# Mutating a nanobody against archaeal ribosomal protein eL31

Target, large ribosomal subunit protein eL31: MPDEQVYTIPLSDRRKAHKNKRASRAINMIKEFLENHMNTEEVKIDIDLNEKIWRNSASNPPSKIRVRALKRDDGVVEAYLAE

Starting nanobody: EVQLVESGGGLVQPGGSLRLSCAASGRTFSDYAMAWFRQAPGQEREFVAGIGRSGGETLYADSVRGRFTNSRDNSKNTLYLQMNSLRAEDTAVYYCAARRSDFPLLLPYIGAIKYWGQGTLVTVSS

Predicted complex (target, then binder):
Amino acid sequence: MPDEQVYTIPLSDRRKAHKNKRASRAINMIKEFLENHMNTEEVKIDIDLNEKIWRNSASNPPSKIRVRALKRDDGVVEAYLAE
Amino acid sequence: EVQLVESGGGLVQPGGSLRLSCAASGRTFSDYAMAWFRQAPGQEREFVAGIGRSGGETLYADSVRGRFTNSRDNSKNTLYLQMNSLRAEDTAVYYCAARRSDFPLLLPYIGAIKYWGQGTLVTVSS
Repeated sequence: MPDEQVYTIPLSDRRKAHKNKRASRAINMIKEFLENHMNTEEVKIDIDLNEKIWRNSASNPPSKIRVRALKRDDGVVEAYLAE
Repeated sequence: EVQLVESGGGLVQPGGSLRLSCAASGRTFSDYAMAWFRQAPGQEREFVAGIGRSGGETLYADSVRGRFTNSRDNSKNTLYLQMNSLRAEDTAVYYCAARRSDFPLLLPYIGAIKYWGQGTLVTVSS
């Protein structure tokens, strides 16, 4: 198995974005978190994780999210919904 | 709901080849990363090969790398496993497996699999 880490990522800062941009902000927060914590320059968000963030519209993403992150041999991190 | 049906299993001599197919029905096949697992008598089910939903990223167990090729045709909702240079230790029931995912890296974790086929038997014997 590639390197695996499970994080609970707080997303409260997403509310600083305009209401219709909050889900996009939340996605970027996840990417920035994983880039810093897993020392990577590229994070790819898996379909179930993306849908969890967008489930209730662009303006109402969750305040935190549990993710399973796996780092590929080329250094790219794949982020999955851990729930 | 996704239903998976494997076919193509059978008896083959060592050194031979066999192609397995997995037909998928139900929800959109192209949203699923797909895998093959196998289980020999008295052993745990083990990962064989995985492929991302687009068909571009592949992952193989070390024991099959270079001999097996996993591929998919999203227009036909079908996953394939081409098995070459077969050995007696490849004898097992082969299962098609699916997880709603873009990428294959989580597929070796058996608890990540959402849908399973019923299996097709491959016997490699003289």

The target site includes a strand surface bearing Lys44, Arg68, Leu70, Arg72, Glu78 and Tyr80, the N-terminal residues, and a loop at Asp46 leading into helical Ile47, Asp48 and Glu51. The starting nanobody, the current lead at the outset, meets it mostly through CDR3. Numbering is sequential along each chain and follows no antibody scheme.

All structures here are computer models, and every binding effect is predicted from them rather than measured.

## p.Glu57Arg + p.Leu105Pro

With p.Glu57Arg + p.Leu105Pro, predicted binding is much weaker. In the lead, CDR2 Glu57 forms a salt bridge with target Arg72, while CDR3 Leu105 rests against target Pro2, Leu70, Arg72 and Glu78. The mutant has no reliable pose. Arginine could repel Arg72 and proline could distort the loop, but their effects cannot be separated.

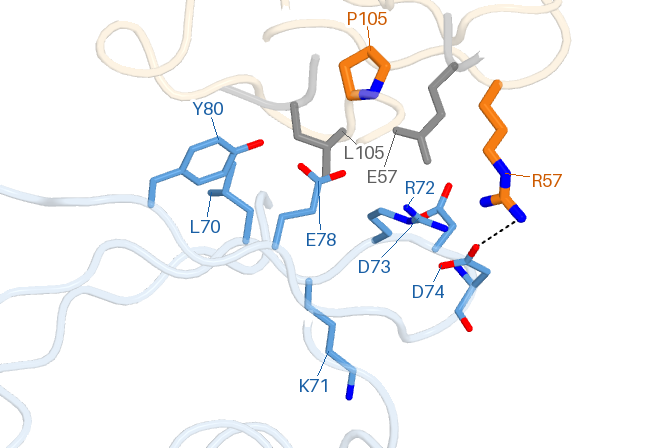
p.Glu57Arg + p.Leu105Pro near target Leu70, Arg72 and Glu78, with old side chains gray, new ones orange and target residues blue. Here and below, any dashes link polar atoms that lie close in one sampled model; only those that persist from model to model count as bonds in the text.

## p.Arg99Asp + p.Leu106Val

The CDR3 pair p.Arg99Asp + p.Leu106Val is predicted to bind far worse. Binder Arg99 only grazes target Tyr80, whereas Leu106 lies against target Arg68, Leu70 and Tyr80. The mutant cannot be placed with confidence. Valine may be too short for that patch, and the charge reversal may disturb the loop.

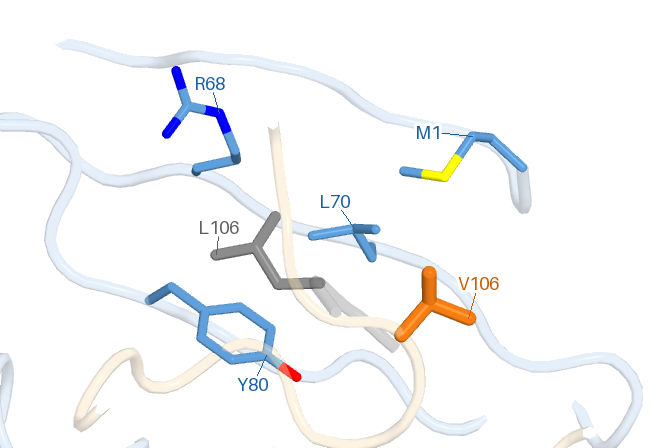
p.Leu106Val near target Arg68, Leu70 and Tyr80, overlaid on the lead's pose.

## p.Arg99Phe

On its own, p.Arg99Phe makes predicted binding much weaker and leaves the pose uncertain. The original arginine's faint contact with target Tyr80 does not explain so large a loss. A long, flexible, positive side chain may support the CDR3 conformation in a way an aromatic ring cannot.

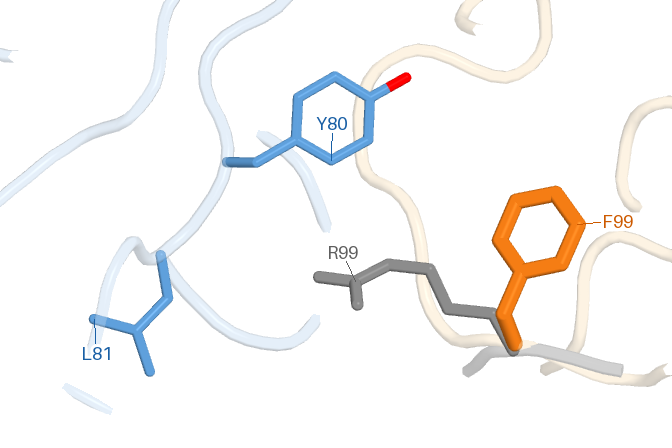
p.Arg99Phe beside target Tyr80 and Leu81, overlaid on the lead's pose.

## p.Ala112Trp

The p.Ala112Trp design is predicted to bind better. CDR3 Ala112 makes no consistent target contact, but tryptophan reaches target Tyr80, and its broad ring plausibly covers aromatic surface that a methyl group leaves exposed. Elsewhere, binder Asp31 settles against target Ile47, while binder Leu105 loses contact with target Arg72. This design becomes the current lead.

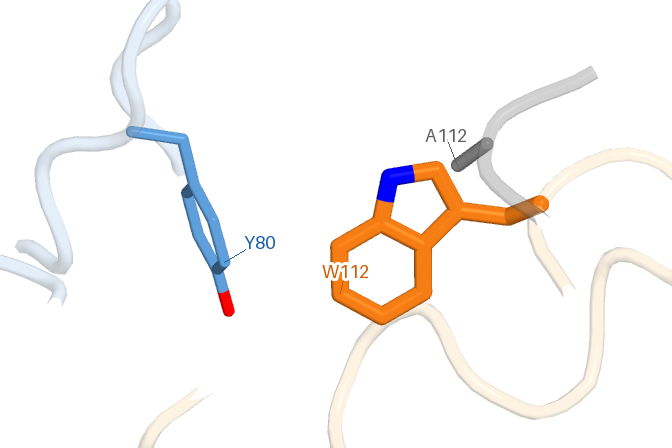
p.Ala112Trp beside target Tyr80.

## p.Asp31Gln + p.Phe103Leu

Predicted binding is far weaker for p.Asp31Gln + p.Phe103Leu. In the lead, CDR1 Asp31 touches target Ile47, and CDR3 Phe103 spreads across target Lys44, Asp46, Glu78 and Tyr80. No dependable pose emerges. Leucine may cover those side chains less well than a flat ring, although the CDR1 mutation could also contribute.

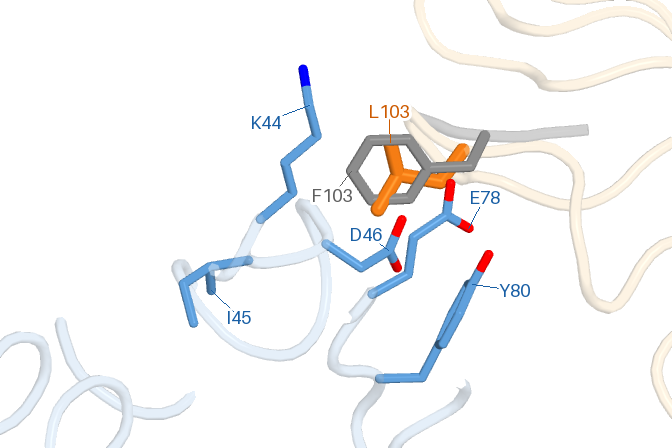
p.Phe103Leu among target Lys44, Asp46, Glu78 and Tyr80.

## p.Arg100Leu

With p.Arg100Leu, the nanobody is predicted to bind worse. CDR3 Arg100 lies along target Ile47 and forms salt bridges with target Asp48 and Glu51. Leucine packs against Ile47 and Asp48 but cannot pair with their acidic surroundings. Binder Arg99 picks up a salt bridge to Asp48, apparently an incomplete substitute. The comparison suggests that position 100 benefits from charge as well as packing.

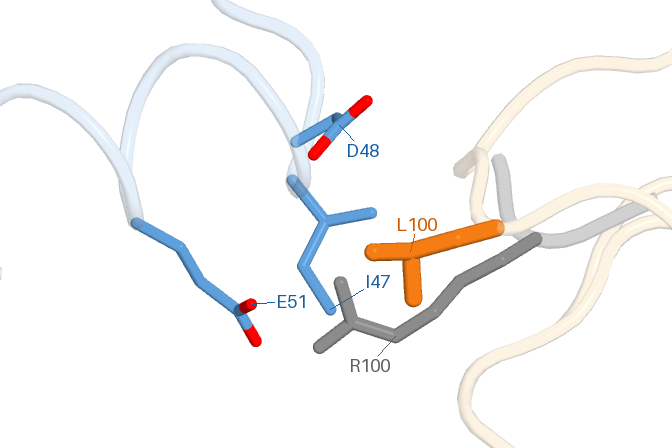
p.Arg100Leu facing target Ile47, Asp48 and Glu51.

## p.Glu57Tyr + p.Phe103Arg

Combining p.Glu57Tyr + p.Phe103Arg gives much weaker predicted binding, with no trustworthy pose. Tyrosine lacks the charge that pairs binder Glu57 with target Arg72. Arginine at 103 might suit target Asp46 and Glu78, but it replaces a well-packed ring and could bring positive charge near target Lys44. Either mutation may be responsible.

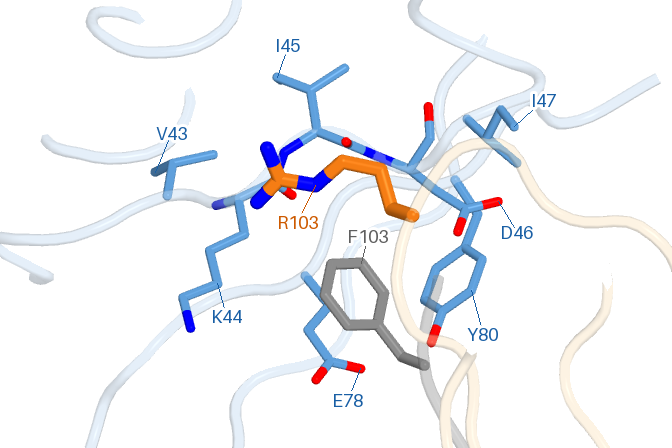
p.Phe103Arg near target Lys44, Asp46, Glu78 and Tyr80, overlaid on the lead's pose.

## p.Arg53Phe + p.Ser101Gly

The p.Arg53Phe + p.Ser101Gly design is predicted to bind much worse. CDR2 Arg53 merely brushes target Ile47, while CDR3 Ser101 hydrogen-bonds to target Asp46. The mutant's placement is unresolved. Glycine has no hydroxyl and loosens the backbone, a plausible cost, though the phenylalanine's share is unknown.

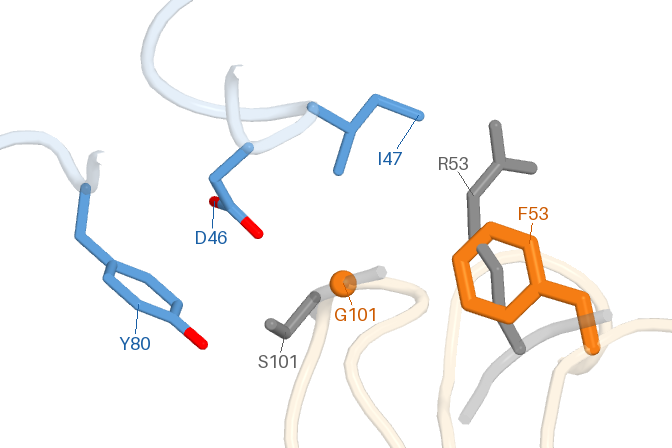
p.Arg53Phe + p.Ser101Gly near target Asp46, Ile47 and Tyr80.

## p.Arg100Gly + p.Leu106Met

For p.Arg100Gly + p.Leu106Met, predicted binding is far weaker. Binder Gly100 only skims target Asp48, giving up arginine's salt bridges and its packing against target Ile47. Binder Asp31 also leaves Ile47. Met106 keeps leucine's contacts with target Leu70 and Tyr80 and reaches Arg68 too. The contacts point toward glycine as the main cost, without isolating it.

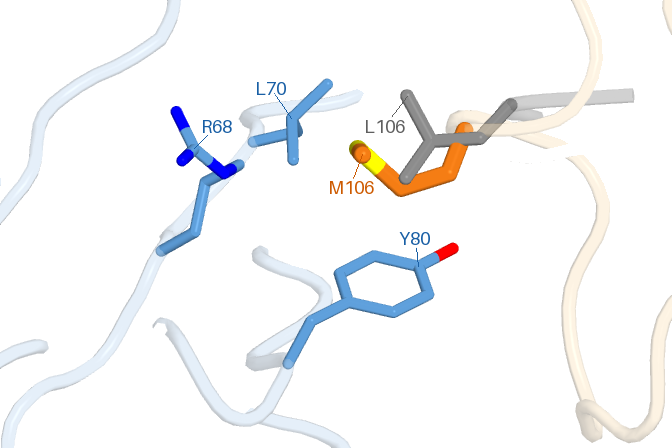
p.Leu106Met against target Arg68, Leu70 and Tyr80.

## p.Arg100Pro + p.Ser101Asp

The adjacent mutations p.Arg100Pro + p.Ser101Asp make predicted binding much weaker, and the model settles on no clear pose. Proline cannot reproduce arginine's salt bridges to target Asp48 and Glu51. Aspartate replaces the serine bonded to target Asp46 with a like charge. Both seem poorly matched to this acidic stretch.

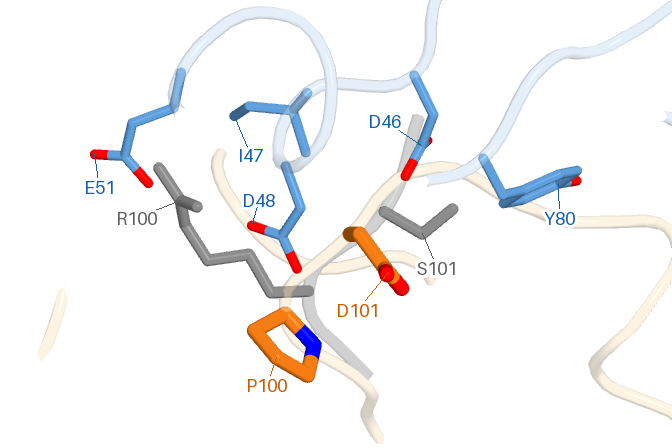
p.Arg100Pro + p.Ser101Asp near target Asp46, Ile47, Asp48 and Glu51, overlaid on the lead's pose.

## p.Arg100Met + p.Phe103Arg

Carrying p.Arg100Met + p.Phe103Arg, the nanobody is predicted to bind far worse. Methionine offers some of Arg100's reach but no charge for target Asp48 and Glu51. Position 103 loses the ring that covers target Lys44, Asp46, Glu78 and Tyr80. The pose is uncertain, and moving the positive charge along CDR3 does not appear to compensate.

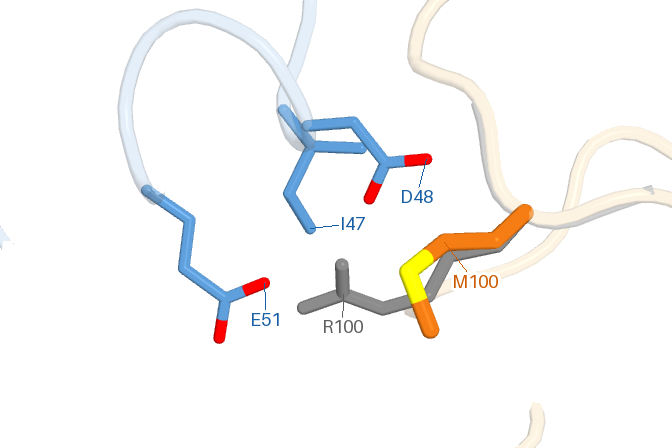
p.Arg100Met near target Ile47, Asp48 and Glu51, overlaid on the lead's pose.

## p.Asp31Thr + p.Leu106Val

Predicted binding is much weaker with p.Asp31Thr + p.Leu106Val. The lead's Asp31 contacts target Ile47, and its Leu106 contacts target Leu70 and Tyr80; the mutant yields no credible pose. Both designs containing Val106 fare poorly, consistent with insufficient reach, but each carries another mutation.

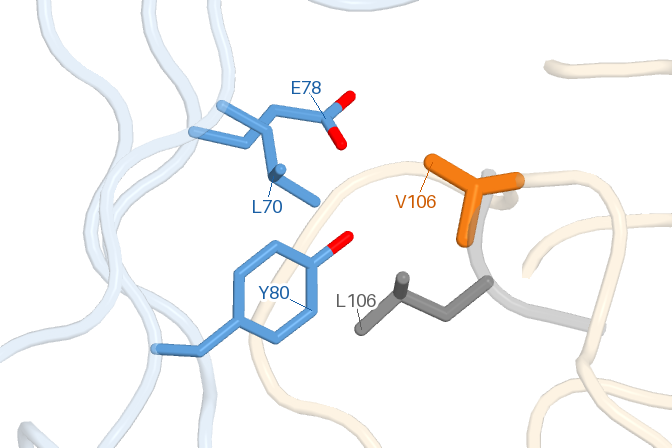
p.Leu106Val near target Leu70, Glu78 and Tyr80, overlaid on the lead's pose.

## p.Ser101Arg + p.Asp102His

The pair p.Ser101Arg + p.Asp102His is predicted to bind much worse. Binder Ser101 and the Asp102 backbone hydrogen-bond to target Asp46. Asp102 also touches target Ile47 and bonds to its backbone, though its negative charge sits close to Asp46. Histidine could relieve that repulsion, yet the mutant has no convincing pose. Arginine may crowd the neighboring position.

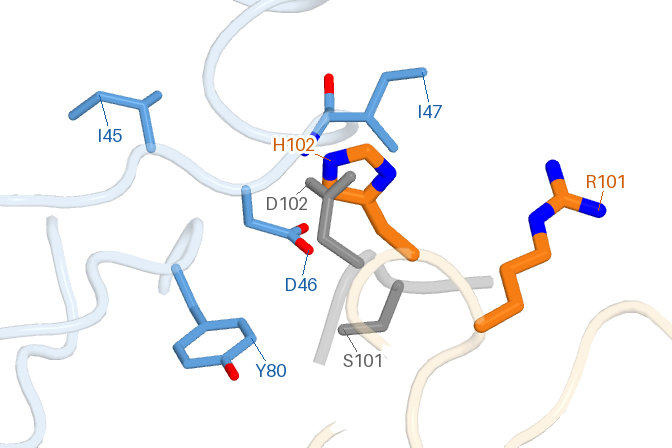
p.Ser101Arg + p.Asp102His near target Ile45, Asp46 and Ile47.

## p.Phe29Leu + p.Asp102Trp

With p.Phe29Leu + p.Asp102Trp, predicted binding is stronger. CDR1 position 29 makes no lasting target contact with either side chain. Binder Trp102 retains the backbone hydrogen bond to target Asp46 and packs against Asp46 and Ile47. It gives up the bond to the Ile47 backbone but removes the like-charge pairing.

Nearby, binder Leu105 regains target Arg72 and adds backbone hydrogen bonds with target Glu78 and Tyr80. Binder Phe103 stops packing against Tyr80, and binder Glu57 is no longer close to the similarly charged Glu78. Tryptophan offers the more direct explanation, though an indirect effect of Leu29 remains possible. Both mutations enter the current lead.

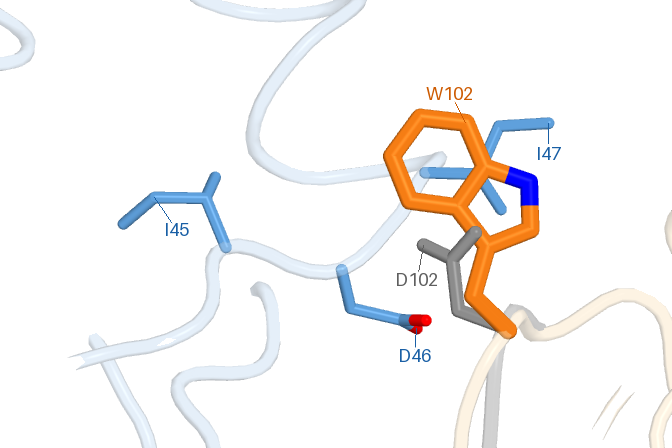
p.Asp102Trp beside target Ile45, Asp46 and Ile47.

## p.Ser101Arg

Alone, p.Ser101Arg is predicted to bind far worse and has no reliable placement. Binder Ser101 hydrogen-bonds to target Asp46, and an opposite charge there does not make up for losing it. With the glycine and aspartate designs, this suggests a need for a small, neutral hydrogen-bond donor.

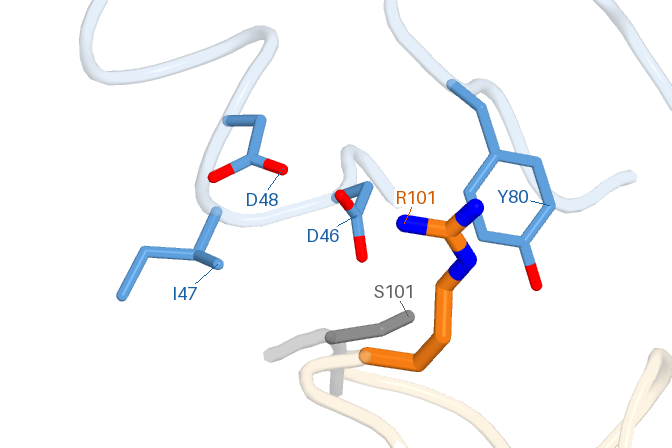
p.Ser101Arg near target Asp46, Ile47, Asp48 and Tyr80.

## p.Leu106Met + p.Tyr109Lys

For p.Leu106Met + p.Tyr109Lys, predicted binding is much weaker. In the lead, Leu106 rests on target Arg68, Leu70 and Tyr80, and CDR3 Tyr109 hydrogen-bonds to target Glu4. The mutant's pose is undetermined. Lysine could pair with glutamate in principle, but may lack the shape and rigidity that position tyrosine's hydroxyl.

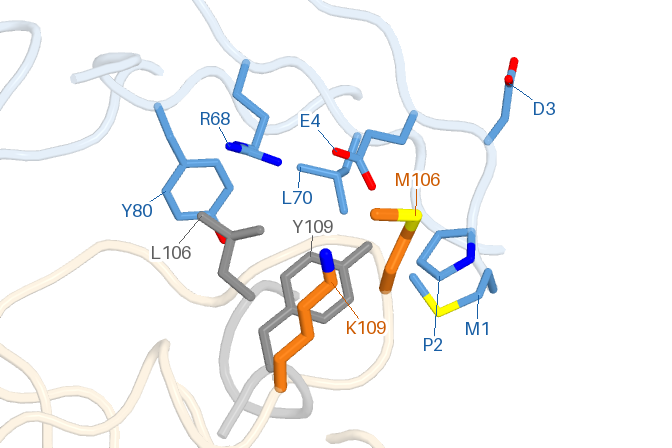
p.Leu106Met + p.Tyr109Lys near target Met1, Glu4, Arg68, Leu70 and Tyr80, overlaid on the lead's pose.

## p.Arg99Lys + p.Leu106Met

The p.Arg99Lys + p.Leu106Met design is predicted to bind better. Binder Lys99 loses arginine's marginal contact with target Asp48, while Met106 meets the same target residues as leucine: Arg68, Leu70 and Tyr80. These contacts do not explain the gain. Flexible methionine may fit more closely, and lysine preserves the charge that aspartate and phenylalanine removed.

Both mutations join the current lead. Since Met106 is compatible with a gain, suspicion in its earlier pairings falls mainly on Gly100 and Lys109.

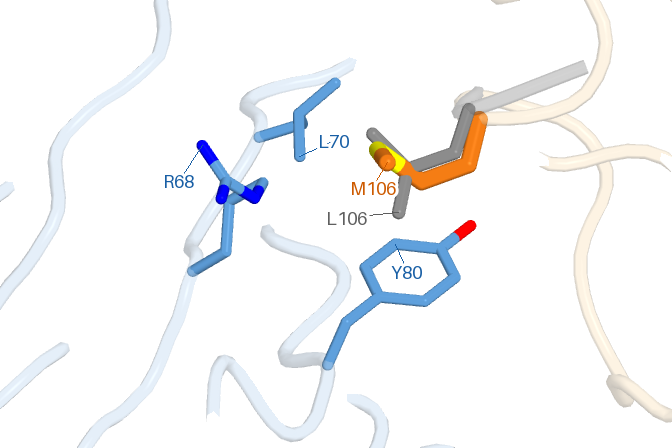
p.Leu106Met against target Arg68, Leu70 and Tyr80.

## p.Trp102Val

Predicted binding is far weaker with p.Trp102Val. Binder Val102 keeps the backbone hydrogen bond to target Asp46 and touches target Ile47, but no longer packs against Asp46. Binder Phe103 trades its backbone hydrogen bond with target Tyr80 for packing, and binder Leu105 loses its backbone bonds with target Glu78 and Tyr80. Removing aspartate's charge therefore seems insufficient: the large ring may also help seat the rest of CDR3.

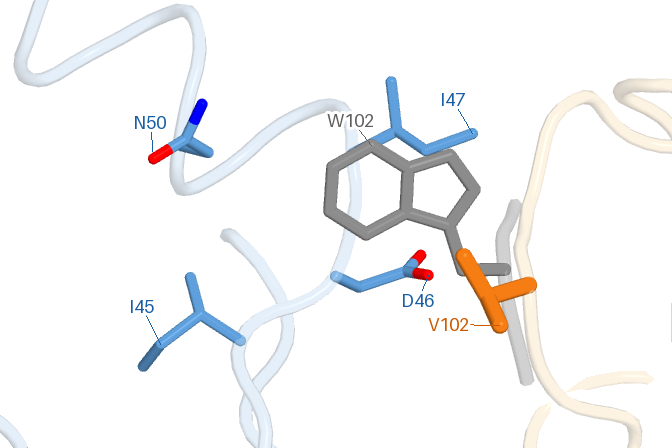
p.Trp102Val near target Ile45, Asp46, Ile47 and Asn50.

## The resulting design

The best design carries p.Phe29Leu + p.Arg99Lys + p.Asp102Trp + p.Leu106Met + p.Ala112Trp. It is predicted to bind far better than the starting nanobody, with moderate confidence in the modelled interface.

Final sequence: EVQLVESGGGLVQPGGSLRLSCAASGRTLSDYAMAWFRQAPGQEREFVAGIGRSGGETLYADSVRGRFTNSRDNSKNTLYLQMNSLRAEDTAVYYCAAKRSWFPLMLPYIGWIKYWGQGTLVTVSS

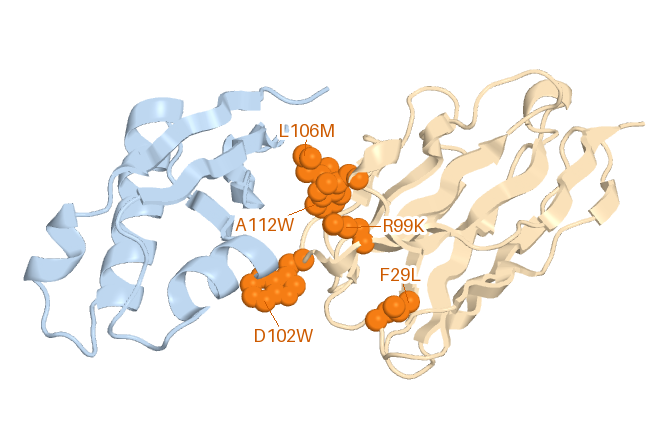
The final complex, with the target pale blue, the binder pale orange and side chains that differ from the start as orange spheres.

## What the predictions favor against eL31

CDR3 carries most of the interface. At the target's acidic stretch, the predictions favor binder Arg100 for pairing with Asp48 and Glu51, a small serine at 101 for bonding to Asp46, and tryptophan at 102 for covering Asp46 and Ile47.

Across the target's strands, they favor an aromatic ring at binder position 103, nonpolar side chains with sufficient reach at 105 and 106, and tryptophan at 112 against target Tyr80. Backbone hydrogen bonds from binder positions 103 and 105 accompany this packing. At the edges, binder Glu57 pairs with target Arg72, Asp31 touches target Ile47, Pro108 and Tyr109 contact target Met1, and Tyr109 bonds to target Glu4.

The clearest changes to avoid, each tested alone, are leucine at binder position 100, arginine at 101, valine at 102 and phenylalanine at 99, where a flexible positive residue appears preferable despite little target contact. Evidence against replacing Asp31, Glu57, Phe103, Leu105 or Tyr109, or shortening position 106 to valine, comes only from paired mutations and is less certain.